User: The target is an RNA-binding protein from Pseudomonadota: MKRKFLALSIVAPSGQRIAQGMKTLEVRSWHPEQLPLKDLLLVENKNFLNHDADEEQGVAVALVDVESVHVWQRNEVEAACASYWAEGYFAWQLSNVRPIKNRVEVPAKRKIYLIEMDHA

The starting design is a 65-residue minibinder: QSELERDYEALKVKLAQLQRGPSKALAREVHRMAQDLQRKSGGKLSPAMEKVVQEVNSIYQQMFD

Predicted structure:
Amino acid sequence: MKRKFLALSIVAPSGQRIAQGMKTLEVRSWHPEQLPLKDLLLVENKNFLNHDADEEQGVAVALVDVESVHVWQRNEVEAACASYWAEGYFAWQLSNVRPIKNRVEVPAKRKIYLIEMDHA
Amino acid sequence: QSELERDYEALKVKLAQLQRGPSKALAREVHRMAQDLQRKSGGKLSPAMEKVVQEVNSIYQQMFD
């Protein structure tokens, strides 16, 4: 039974950190055009994707909702599980985290993209 | 291999430098070193090397995505 999902790729191990509840903020230099996003599929992949057409095989690790976005603050480095803080980034507030326990391989692509995946 | 191990040690030193003082220029350098290490290994890195490359890739995404 296939369903269409909006998806976001994230380089390992950040996807697992979200699935485990350790990382509650996703930090990007950009943000979604419309909020909230419901049922955003997180796809964990190995390599940073440089070009718009780049893709590689990833693993679906969780469904999340993105409630709101705010300017990323220095005191939020731990919540983002980040290695640094700098100005110019947005923190995406994650909620309703639903880990995907089975290994489901799906393509990882840049930005927010549409994917079909078998999901119960 | 001795060259791969030297490259790996150099990568670890530069990663530590990046973690102490993050900058986009240093991140580009460290990321290129990680990509070169992966390429030279034929995509077959030891578990220790894989972890370092993974950390570099994660930092790079955080800084450039």

Where do they meet?

Expert: The binder's third helix and tail lie across target strand residues Ile10, Val11 and Arg28, and loops bearing Phe48, Tyr84 and Tyr89. All structures and binding outcomes here come from computation rather than experiment. Each mutant carries swaps in the binder and is compared with the parent, the best design so far.

User: Gln61 in helix 3 rests against target Ile10, Val11 and Phe48 and hydrogen-bonds to Val11's backbone. How does Q61M change affinity?

Expert: It probably lowers it sharply, by prediction, so the parent stays. The mutant cannot be placed reliably on the target. Methionine is similar in length but lacks the amide, which suggests that the hydrogen bond matters.

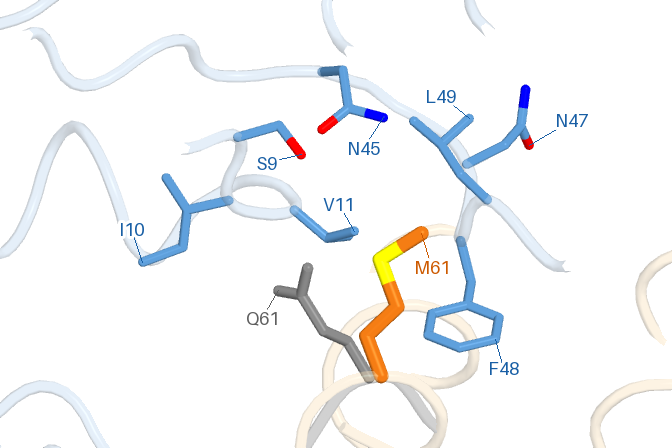
Q61M laid onto the parent's pose, with the old side chain gray, the new one orange, and target residues including Ile10, Val11 and Phe48 blue. The close-ups each come from a single predicted structure, whose polar contacts are dashed; some don't hold up in repeat predictions, and the text doesn't count them.

User: Asn57 in helix 3 hydrogen-bonds to target Asn47 and the Lys46 backbone. True or false: N57S changes binding very little.

Expert: False; predicted binding deteriorates. Serine only grazes target Val11 and Lys46 and is probably too short to keep those bonds. New bonds from binder Gln54 to the target backbone apparently don't compensate.

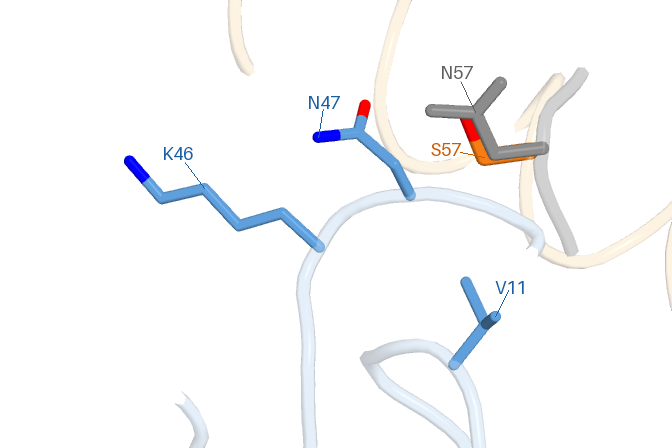
N57S beside target Val11, Lys46 and Asn47.

User: His31 in helix 2 just brushes target Phe48. Does H31V make a weaker binder?

Expert: Not weaker, just about equivalent in the model, and the parent stays. Valine has no lasting target contact, and contacts elsewhere come and go. Histidine seems to contribute little in this parent.

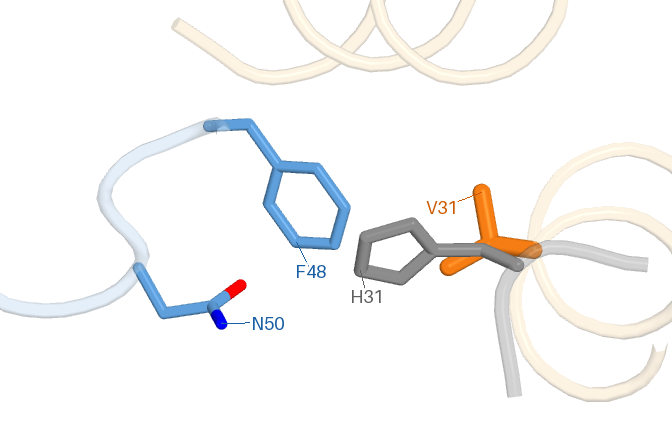
H31V near target Phe48 and Asn50.

User: The terminal Asp65 forms a salt bridge with target Arg28, touches Phe48 and hydrogen-bonds to Ser29 and Trp30. Does D65Y, together with H31Y near Phe48, give the target a stronger partner?

Expert: No, a far weaker one is predicted, with no dependable pose. Trading the tail's charge for a bulky ring may be responsible, but neither swap is isolated.

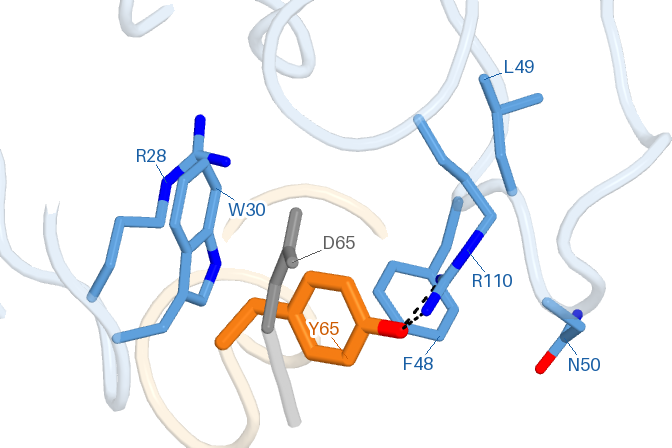
D65Y among target Arg28, Trp30, Phe48 and Arg110.

User: Pro22, in a binder loop, leans on target Tyr84. Does P22L improve binding?

Expert: Yes, predicted binding improves, and this becomes the parent. Leucine touches both Tyr84 and Ala86 on the target. Binder Gln19 and Gln61 gain hydrogen bonds to target Ser83 and Ser9, respectively, while binder Met63 loses its tyrosine contacts. The benefit could come from the added nonpolar contact or from this wider shift.

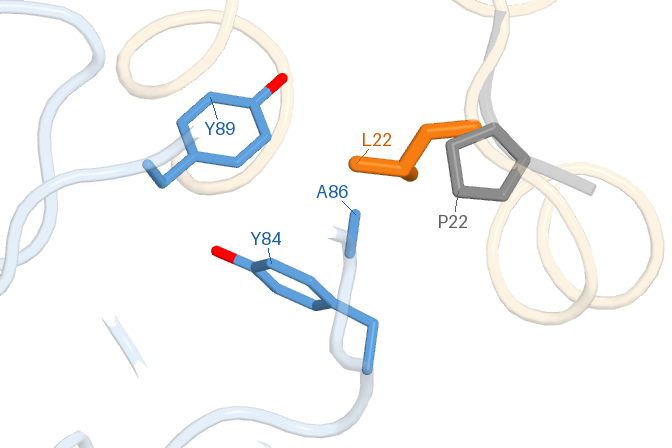
P22L near target Tyr84, Ala86 and Tyr89, with the old binder laid onto the new pose.

User: In helix 3, Val52 makes no persistent target contact, while Gln54 lies against target Ala12 and Pro13. How do V52A and Q54N together change affinity?

Expert: They are expected to lower it greatly, and no reliable pose emerges. Alanine might support the binder's fold less well, or asparagine might fall short of the target; this mutant cannot separate the two.

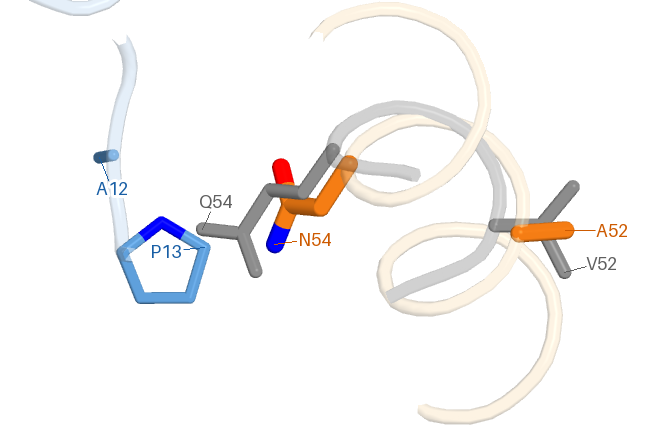
V52A and Q54N with target Ala12 and Pro13.

User: Leu22 touches target Tyr84 and Ala86, and Tyr60 in helix 3 sits against target Phe48. True or false: L22P with Y60M changes binding very little.

Expert: False; modelled binding improves greatly, making this the parent. Pro22 keeps both contacts and Met60 still meets Phe48. Binder Asn57 gains a hydrogen bond to the Phe48 backbone, and binder Gln61 one to target Arg28. With proline restored, only Y60M differs from the start, so it earns the credit. Flexible methionine may let the helix settle better than a rigid ring does.

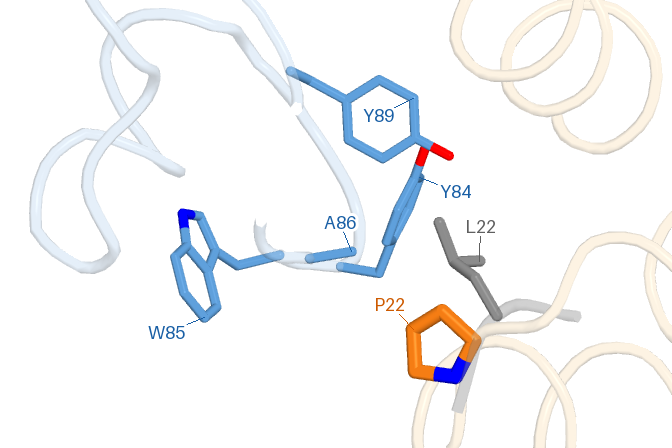
L22P beside target Tyr84, Trp85, Ala86 and Tyr89.

User: Asp65 still pairs with target Arg28 and bonds to Ser29 and Trp30. Does D65N weaken the binder?

Expert: Yes, a weaker binder is predicted. Asn65 bonds through its backbone to target Arg28 and Trp30 and reaches Arg110 and Lys111, but the salt bridge is gone. Since the shape hardly changes, this basic patch probably prefers a negative charge.

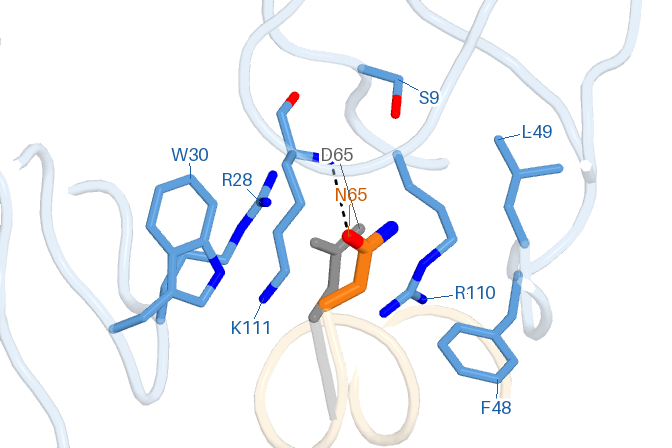
D65N among target Arg28, Trp30, Arg110 and Lys111.

User: Glu55 in helix 3 hydrogen-bonds to target Ser83. Does E55Q give the target a stronger partner?

Expert: No, a weaker one, as computed. Gln55 keeps no hold on the target, and binder Gln19, Pro22 and Ile59 also lose contacts along the Ser83 loop. The carboxylate, a stronger hydrogen-bond acceptor, may steady this side of the interface.

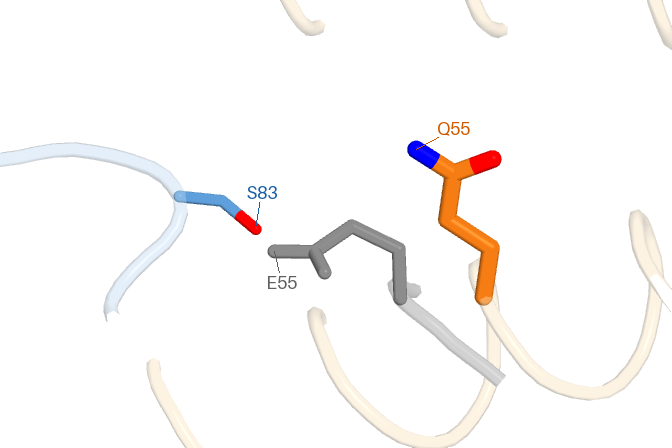
E55Q beside target Ser83.

User: Gln62 in helix 3 contacts target Val27 and Tyr84, hydrogen-bonds to the latter, and pairs backbone to backbone with Ser29. Does Q62A improve binding?

Expert: Yes, in the prediction, and this is the new parent. Alanine keeps the Ser29 bond and nestles against target Tyr89. Binder Met63 adds a backbone bond to Ser29, and binder His31 now rests on target Phe48. A small side chain plausibly lets the end of the helix fit more closely.

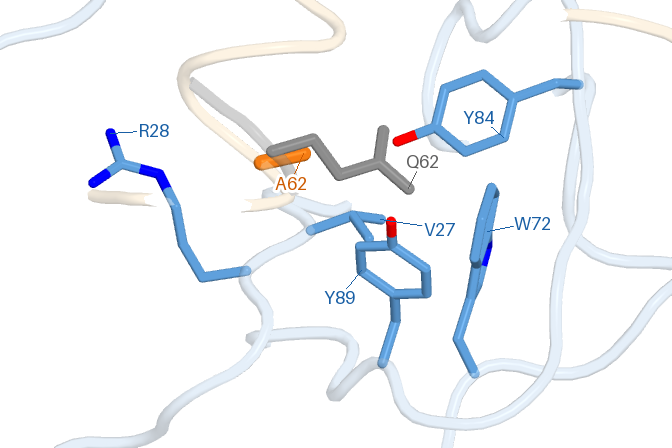
Q62A among target Val27, Trp72, Tyr84 and Tyr89.

User: Met63 in helix 3 holds target Ser29 through that backbone bond alone. How does M63I change affinity?

Expert: The model says it probably lowers it. Isoleucine keeps the bond and touches target Tyr89, but binder Ala62 loses that tyrosine and binder His31 leaves target Phe48. Branching close to the backbone may disturb how the helix sits.

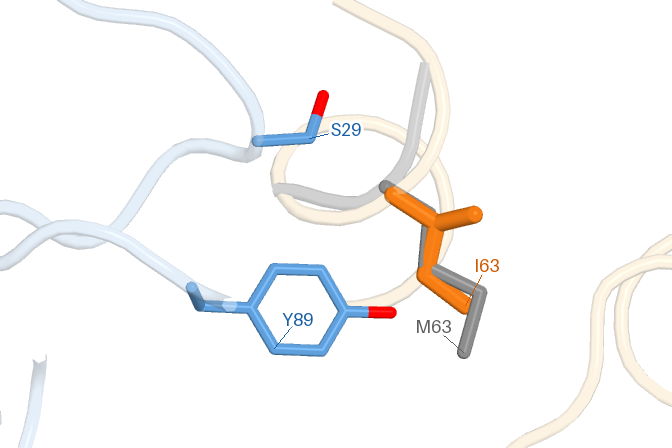
M63I beside target Ser29 and Tyr89.

User: Ala62 meets target Ser29 and Tyr89. True or false: A62F changes binding very little.

Expert: False; predicted binding deteriorates severely. The ring lies against target Trp72 and Tyr84 instead, the position's Ser29 bond disappears, and binder Gln19, Pro22 and His31 lose contacts. Its bulk probably pushes the binder out of position.

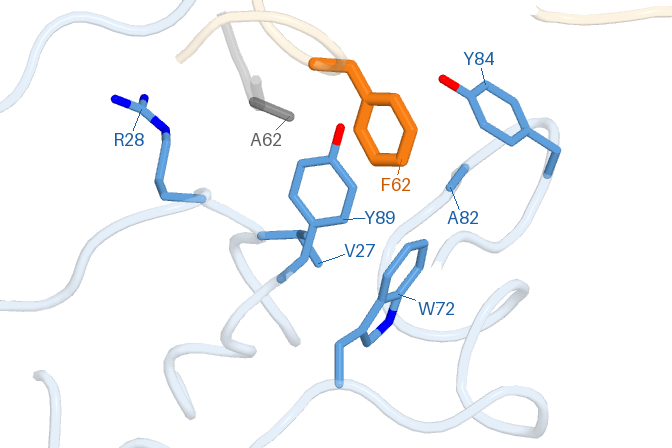
A62F among target Trp72, Tyr84 and Tyr89.

User: Gln38 in helix 2 skims target Lys46 and Asn47, and Met60 contacts target Phe48. Does Q38R with M60Y make a weaker binder?

Expert: Yes, it is expected to be weaker. Arg38 presses against target Lys46, bringing positive charges together, while Tyr60 keeps the Phe48 contact. Repulsion is plausible, but undoing Y60M could account for the loss by itself.

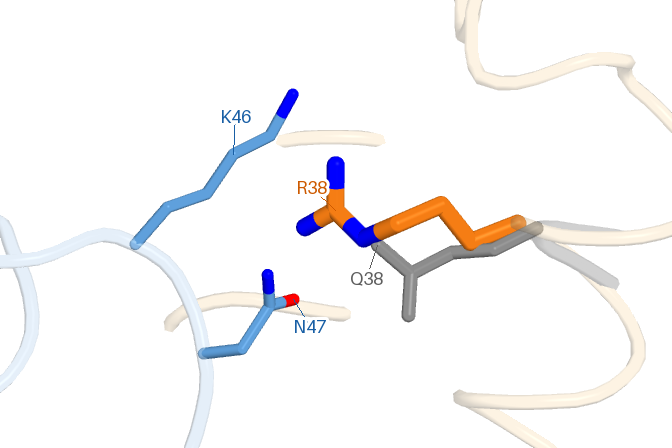
Q38R beside target Lys46 and Asn47.

User: Lys44, in a binder loop, has no stable target contact, and Gln54 still meets target Ala12 and Pro13. Does K44R with Q54N give the target a stronger partner?

Expert: No, a roughly equivalent one is predicted, so the parent stays. Arg44 remains unengaged, and Asn54 only grazes those two residues. This tolerance casts suspicion on V52A in the earlier pair, although the parent was different then.

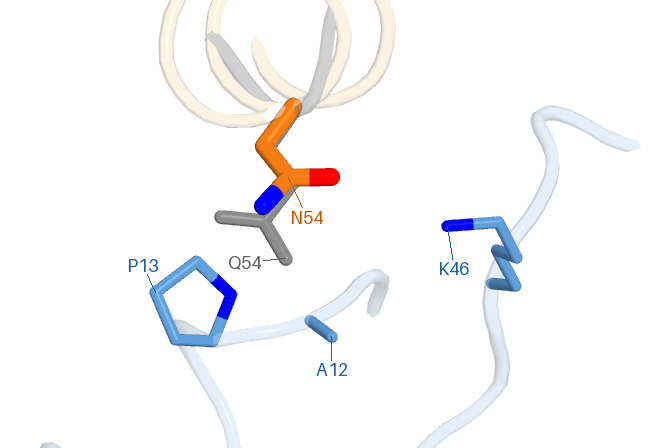
Q54N near target Ala12, Pro13 and Lys46.

User: Ser58 in helix 3 lightly touches target Val11 and Ser14. Does S58H improve binding?

Expert: No, it is modelled as roughly neutral and isn't kept. Histidine also brushes target Lys23, Ala80, Cys81 and Ala82, apparently finding room but no firm grip.

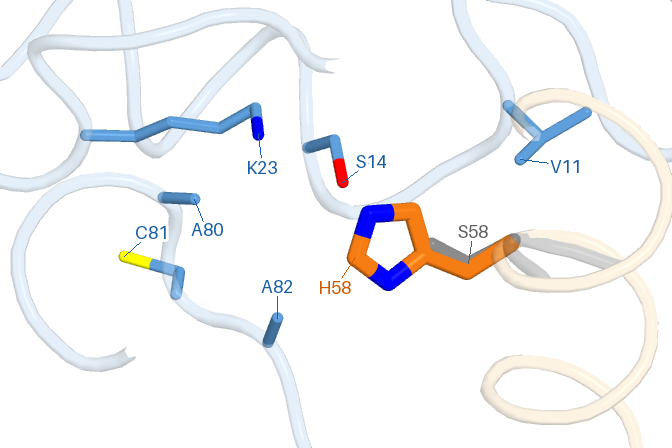
S58H among target Val11, Ser14, Lys23 and Cys81.

User: Met60 rests on target Phe48. Asp65 now bonds through its backbone to target Arg28 and Trp30, touches Arg110 and bonds to the Lys111 backbone. How do M60Y and D65N together change affinity?

Expert: Predicted affinity falls. Both positions keep their contacts and Asn65 adds Phe48, so the contacts don't explain the loss. Each replacement was, however, the less favored residue in an earlier comparison.

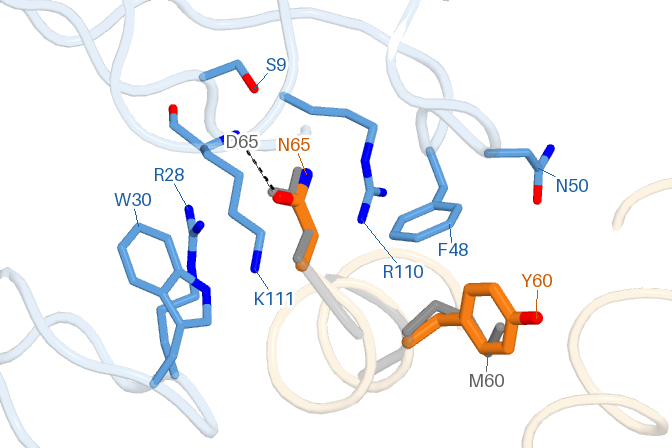
M60Y and D65N with target Arg28, Phe48, Arg110 and Lys111.

User: His31 lies against target Phe48, and Asp65 has the contacts just described. True or false: H31T with D65W changes binding very little.

Expert: False; computed binding deteriorates greatly. Thr31 loses Phe48. Trp65 lies against target Arg110 and Lys111 but gives up the hydrogen bonds to Trp30 and Lys111, and binder Phe64 loses its backbone bond to Arg110. A large neutral ring probably suits this patch poorly, though H31T may share the blame.

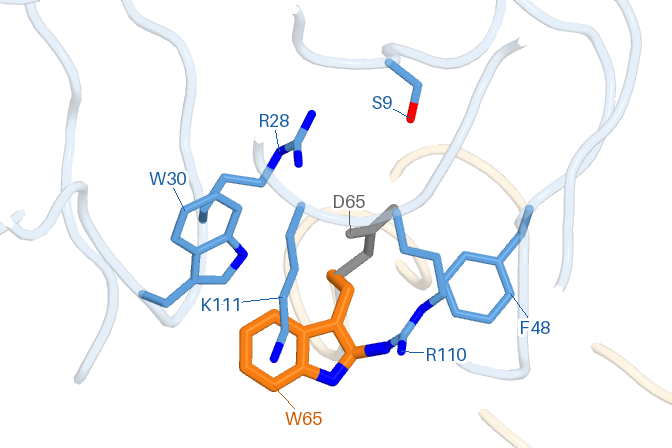
D65W among target Arg28, Trp30, Arg110 and Lys111.

User: Which design comes out best?

Expert: The one carrying Y60M and Q62A, predicted to bind far better than the start: QSELERDYEALKVKLAQLQRGPSKALAREVHRMAQDLQRKSGGKLSPAMEKVVQEVNSIMQAMFD

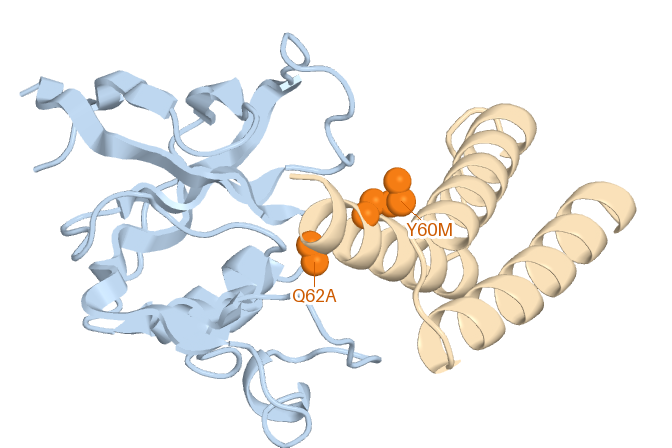
The final complex, with the target pale blue, the binder pale orange, and the side chains from Y60M and Q62A as orange spheres.

User: What does this target want from a binder?

Expert: The predictions favor an interface carried by helix 3 and the tail. They favor amides at binder positions 57 and 61 to bond with the target backbone, glutamate at 55 for target Ser83, and aspartate at 65 near target Arg28, Arg110 and Lys111. Methionine is preferred over tyrosine at 60, against target Phe48, and over isoleucine at 63. Position 62 does best with little alanine, its backbone bonded to target Ser29. At binder position 22, proline or leucine can cover target Tyr84 and Ala86; leucine helps alongside Tyr60 but is untested with Met60.

The predictions disfavor bulk at 62, shortening 57, losing the amide at 61 and neutralizing either acid. Aromatic rings at 65, alanine at 52 and a positive charge facing target Lys46 also look risky, though that evidence comes only from paired swaps.